# Mutations at the interface between an antibody Fv and a Streptomyces RelE/StbE protein

The antibody Fv covers a mixed surface on the Streptomyces mRNA interferase RelE/StbE. The heavy chain faces arginine-rich helices and the N-terminal strand, while the light chain and CDR-H3 meet a largely hydrophobic stretch where a loop enters a strand. All structures and effects on binding described here are computed, not measured.

Target sequence: MFRIAYTDEALAERRTIPAERRKPFEEGMREIGRFPYDSGSSAVKGNRDRREATVSGLAVIRYEVSPSVLIVTVLRLVPLP

Starting design: VH: QVQLQESGPGLVKPSETLSLTCTVSGFLVSDYYWHWVRQAPGKGLEWLGVIDEDGKPNYNTPFTSRLTISVDTSKNQFSLKLSSVTAADTAVYYCAREDLNSIAHWGQGTLVTVSS VL: EIVLTQSPDFQSVTPKEKVTITCRASQSVNKVFHWYQQKPDQSPKLLIKHASTLESGIPSRFSGSGSGTDFTLTINSLEAEDAATYYCQQLYNGLGTFGQGTKLEIK

Binder residues carry the prefix H: (heavy) or L: (light), and target residues carry none. Numbering is sequential along each chain. Each trial mutates the parent, the best design up to that point, and is compared with it.

## 1. Position H:101 in CDR-H3

The mutation is N to F at position H:101, where the asparagine lies against R3 and I71 and hydrogen-bonds to the V69 backbone. Predicted affinity falls sharply, and the parent is kept. The variant cannot be placed reliably on the target, so its contacts are unknown. A phenyl ring cannot supply that hydrogen bond and may be too bulky here.

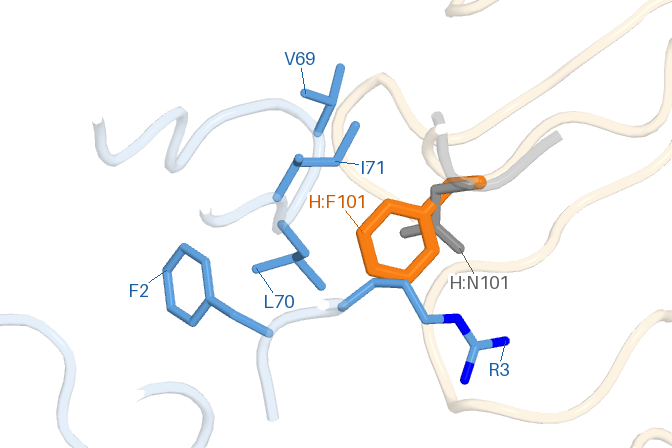
N to F at position H:101, overlaid on the parent's pose near R3, V69 and I71, with the old side chain gray, the new one orange and target residues blue. Throughout, dashed lines are the polar contacts of just the one model drawn; the text goes by what most predictions agree on, which may be fewer bonds.

## 2. Position H:33 in CDR-H1

H:Y33 rests against R3 in the N-terminal strand. Mutating Y to D at position H:33 is predicted to be strongly deleterious, so the tyrosine stays. No dependable binding geometry emerges for the variant. Although aspartate complements arginine in charge, it probably cannot replace the reach and broad face of an aromatic ring.

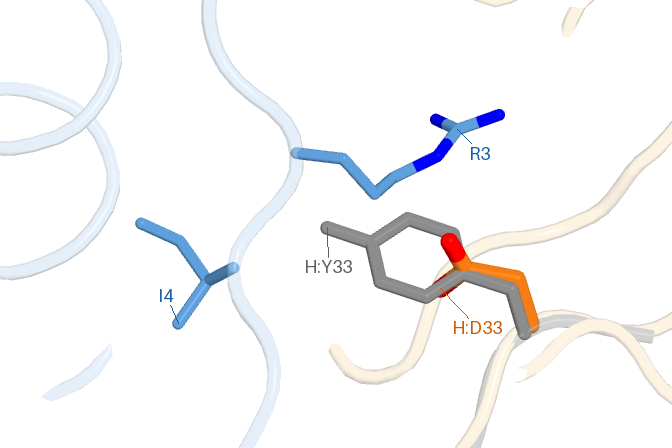
Y to D at position H:33, overlaid on the parent's pose beside R3 and I4.

## 3. Position L:93 in CDR-L3

This trial changes N to L at position L:93, whose asparagine hydrogen-bonds to the backbone of M1. The mutation is predicted to be neutral and is not adopted. Leucine gives up that bond and contacts L70, suggesting a roughly even trade of a polar interaction for a hydrophobic one.

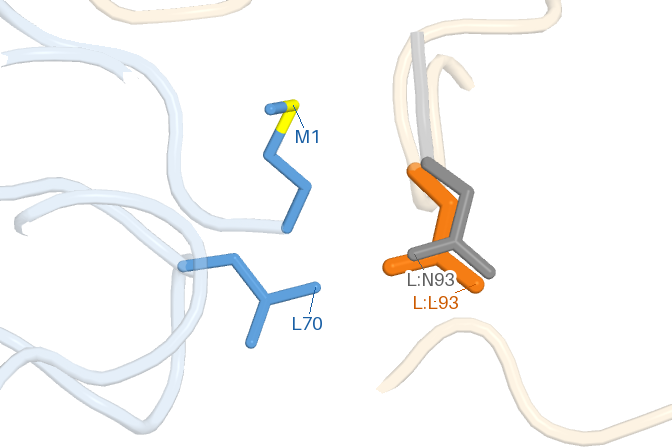
N to L at position L:93, with M1 and L70.

## 4. Position L:31 in CDR-L1

L:K31 forms a main-chain hydrogen bond with the backbone of S68. With K to I at position L:31, predicted affinity falls, and the parent stands. Isoleucine touches S68 and V69 but lacks the bond, while H:Y33 gains one to the I4 backbone. The β-branched side chain may shift the loop enough to spoil its pairing with S68.

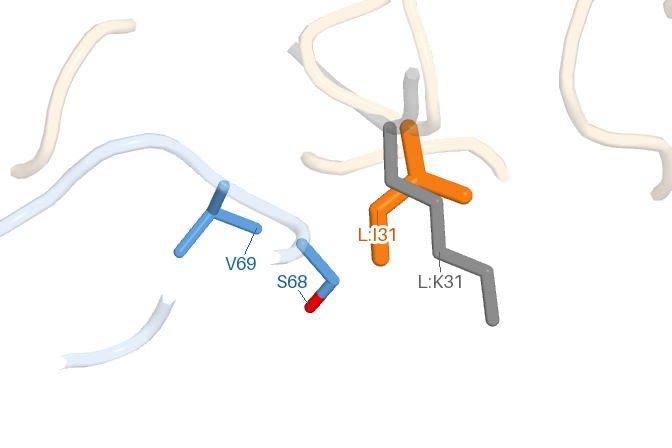
K to I at position L:31, beside S68 and V69.

## 5. Position L:30 in CDR-L1

The mutation N to L at position L:30 replaces an asparagine that only grazes P67, S68 and L70. Predicted affinity rises, and the variant becomes the parent. Leucine settles against L70. The likely gain is burial of hydrophobic surface at a position where the polar amide has no hydrogen bond with the target to lose.

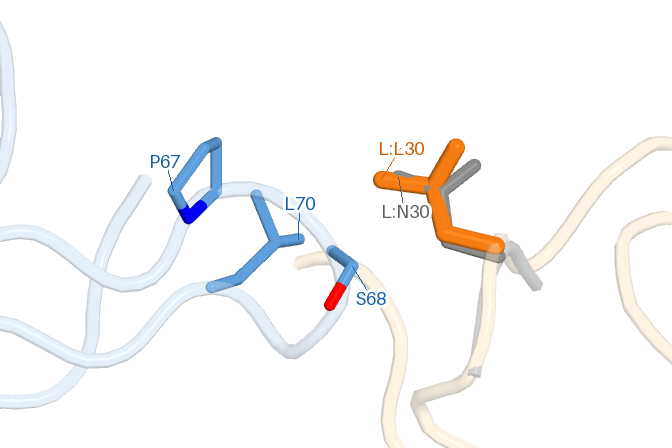
N to L at position L:30, with P67, S68 and L70.

## 6. Position H:54 in CDR-H2

H:D54 sits against E26 and forms a salt bridge with R30, on a target helix. Changing D to R at position H:54 leaves predicted affinity about the same, and the parent is retained. Arginine contacts E26 and R30, bringing its positive charge near the latter. Because these helix residues are oppositely charged, either side chain plausibly meets both attraction and repulsion.

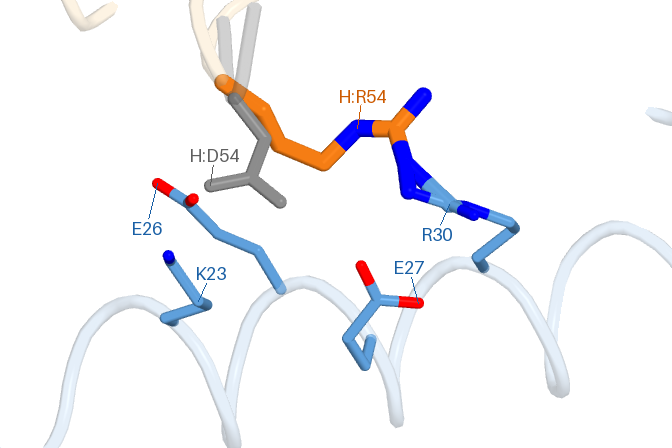
D to R at position H:54, with K23, E26, E27 and R30.

## 7. Position H:101 in CDR-H3

In the current parent, H:N101 contacts R3 and I71 and hydrogen-bonds to the backbone of V69 and L70. The mutation N to Q at position H:101 is predicted to be deleterious and is dropped. Glutamine keeps those bonds and the R3 contact but loses I71. Elsewhere, H:L100 reaches A5 and H:S30 loses its backbone hydrogen bond to R14. The extra methylene may force a less favorable seating of the heavy chain.

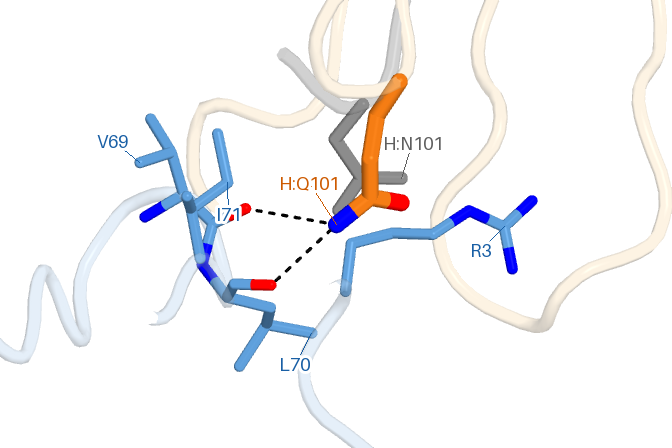
N to Q at position H:101, among R3, V69, L70 and I71.

## 8. Position H:54 in CDR-H2

Here the mutation is D to G at position H:54, removing the side chain that touches E26 and pairs with R30. Predicted affinity rises markedly, making this variant the parent. Glycine has only marginal contact with R14, E26 and R30, and H:E53 loses a salt bridge it makes to R14 in the previous parent. New contacts therefore do not explain the gain. Removing a carboxylate beside E26 may relieve repulsion, or glycine may allow a more relaxed turn.

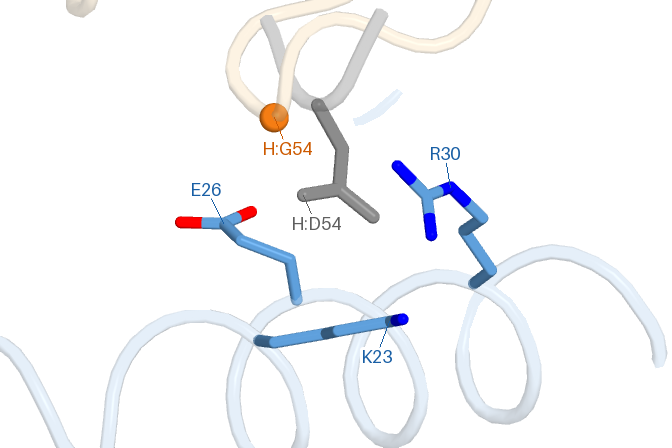
D to G at position H:54, near K23, E26 and R30.

## 9. Position H:31 in CDR-H1

H:D31 lies against L11 and forms salt bridges with R14 and R15. The mutation D to M at position H:31 is predicted to be highly deleterious, and the aspartate is kept. Methionine touches the same helix residues but cannot pair with their charges. H:E53 regains its bridge to R14 and is no longer close to E26, yet this does not compensate. The arginines appear to need a negative partner at this position.

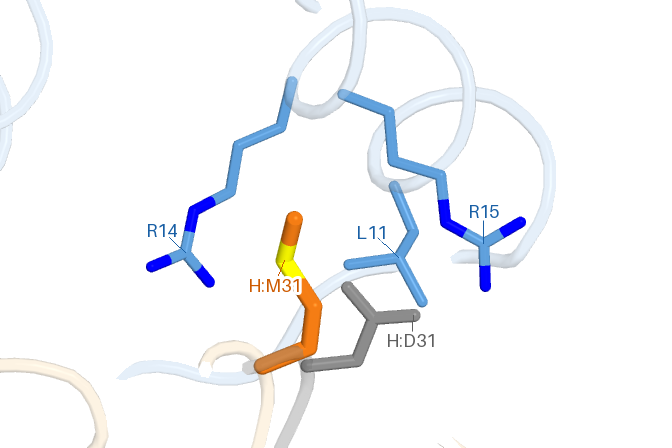
D to M at position H:31, facing L11, R14 and R15.

## 10. Position L:50 in CDR-L2

This trial makes the mutation H to M at position L:50, where the histidine contacts V69. Predicted affinity falls steeply, leaving the parent in place. Methionine also contacts V69, and L:N93 gains a hydrogen bond to the M1 backbone that this parent lacks. The contacts do not account for the loss, although the flat, rigid ring may fit better than a flexible chain.

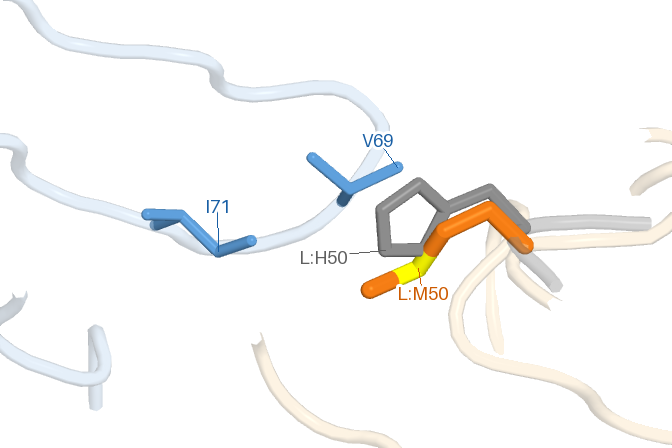
H to M at position L:50, with V69 and I71.

## 11. Position H:30 in CDR-H1

H:S30 hydrogen-bonds to R14 through its own backbone. Substituting S to F at position H:30 is predicted to be neutral, so serine remains. Phenylalanine preserves the bond and adds contact with R14 and R22. Leaning on these flexible, charged side chains may earn too little to matter.

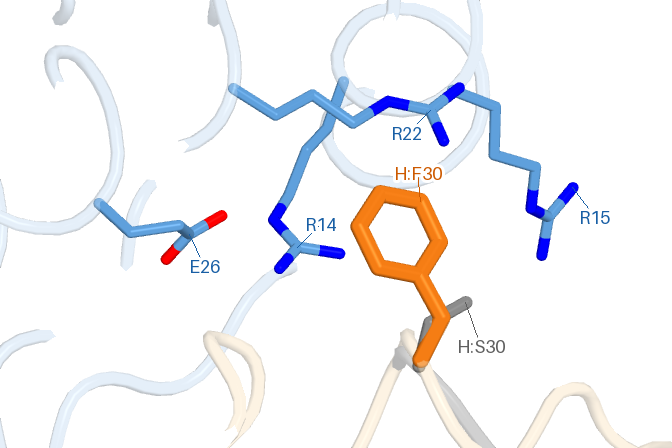
S to F at position H:30, with R14, R15, R22 and E26.

## 12. Position H:28 in CDR-H1

The mutation L to Q at position H:28 alters a leucine that rests on R15. Predicted affinity falls, and the change is not carried forward. Glutamine scarcely reaches R15. Leucine probably covers the aliphatic part of the arginine, a role less suited to a polar amide.

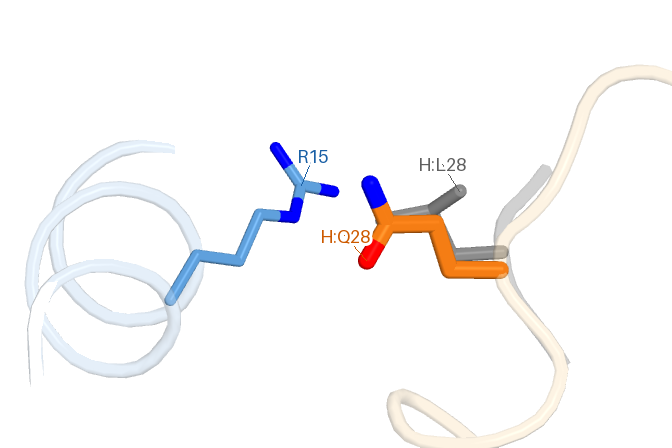
L to Q at position H:28, beside R15.

## 13. Position H:53 in CDR-H2

H:E53 contacts Y6, with its negative charge close to that of E26. The mutation E to Q at position H:53 is predicted to be beneficial, and the variant becomes the parent. Glutamine hydrogen-bonds to the I4 backbone, and L:N93 recovers its bond to the M1 backbone. The amide likely helps by removing repulsion from E26 while supplying a hydrogen-bond donor in a side chain of similar size.

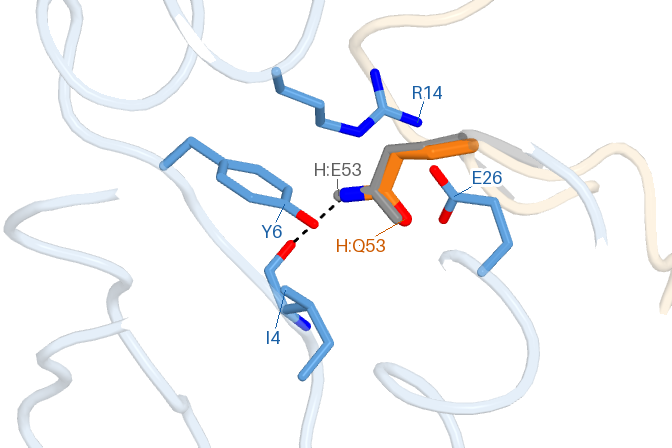
E to Q at position H:53, with I4, Y6, R14 and E26.

## 14. Position H:54 in CDR-H2

H:G54 only brushes E26 and R30. The mutation G to D at position H:54 restores the starting residue, now next to H:Q53. Predicted affinity falls, and glycine is retained. Aspartate forms salt bridges with K23 and R30, makes a backbone hydrogen bond to K23 and lies against E26. Meanwhile H:Y33 loses its bond to the I4 backbone, and H:K56 lies near the like charge of R30 instead of R34. As trial 8 suggests, proximity to E26 or loss of glycine's flexibility may outweigh the ion pairs.

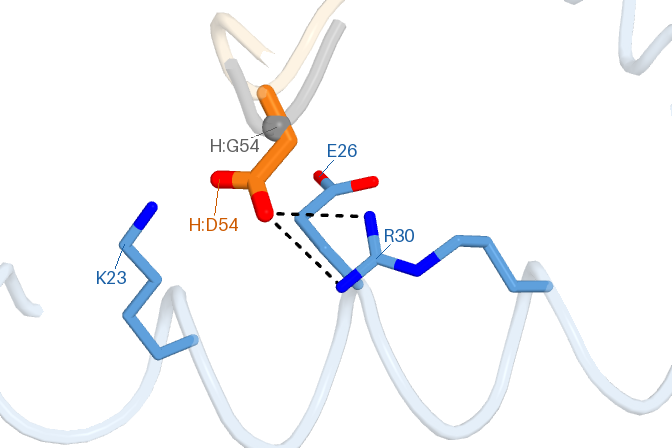
G to D at position H:54, with K23, E26 and R30.

## 15. Position H:101 in CDR-H3

H:N101 still touches R3 and I71 and bonds to the backbone of V69 and L70. With N to D at position H:101, predicted affinity falls greatly, and the parent is unchanged. Aspartate retains only the I71 contact, while L:L91 now touches R3. Its shape resembles that of asparagine, so the likely cause is replacement of a hydrogen-bond donor with a charge that backbone carbonyls cannot satisfy.

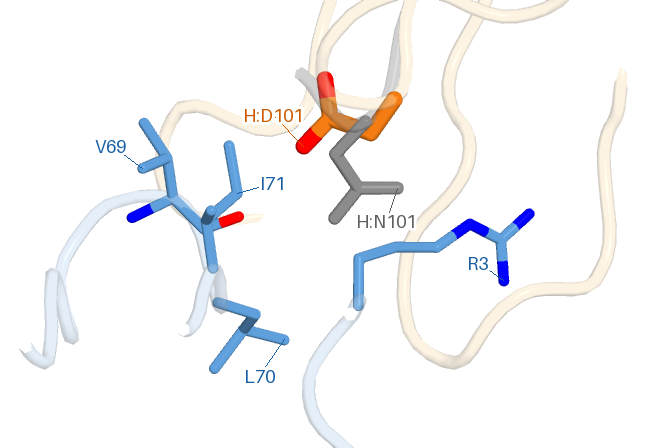
N to D at position H:101, among R3, V69, L70 and I71.

## Final design

The best design comes from trial 13 and combines N to L at position L:30, D to G at position H:54 and E to Q at position H:53. Its predicted affinity is far above that of the starting design, and its interface is modelled with confidence.

Final sequence: VH: QVQLQESGPGLVKPSETLSLTCTVSGFLVSDYYWHWVRQAPGKGLEWLGVIDQGGKPNYNTPFTSRLTISVDTSKNQFSLKLSSVTAADTAVYYCAREDLNSIAHWGQGTLVTVSS VL: EIVLTQSPDFQSVTPKEKVTITCRASQSVLKVFHWYQQKPDQSPKLLIKHASTLESGIPSRFSGSGSGTDFTLTINSLEAEDAATYYCQQLYNGLGTFGQGTKLEIK

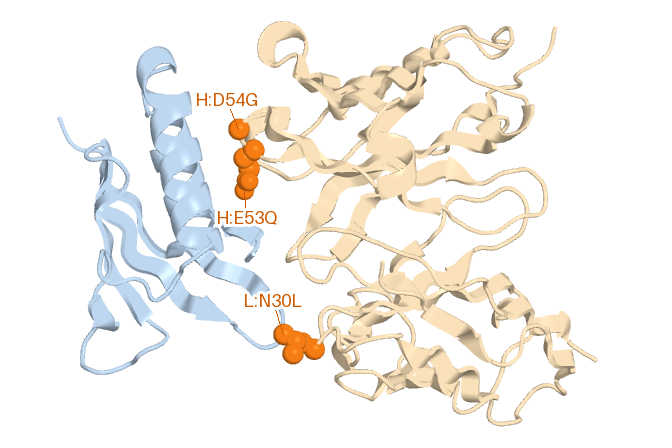
The final complex, with the target pale blue, the binder pale orange and side chains that differ from the start as orange spheres.

## What the target wants from a binder

Around V69, L70 and I71, the predictions favor hydrophobic contact together with precise backbone hydrogen bonds. This means leucine at L:30 and a short, neutral amide at H:101, where asparagine outperforms longer, aromatic and acidic replacements. Histidine is preferred to methionine at L:50, and lysine to isoleucine at L:31. H:L100, L:V32 and L:Y92 also cover this patch but are untested.

At the arginines, the predictions favor aspartate at H:31 for R14 and R15, leucine at H:28 against R15, and tyrosine at H:33 against R3. The salt bridges from H:E98 to R3 and from H:D52 to R30 are present but untested. Near E26, uncharged residues are favored: glutamine at H:53 and glycine at H:54.

The predictions argue against acidic residues beside E26, even when they form salt bridges, and against assuming that an acid suits every nearby arginine. They also give no reward for extra nonpolar contact at H:30 or L:93.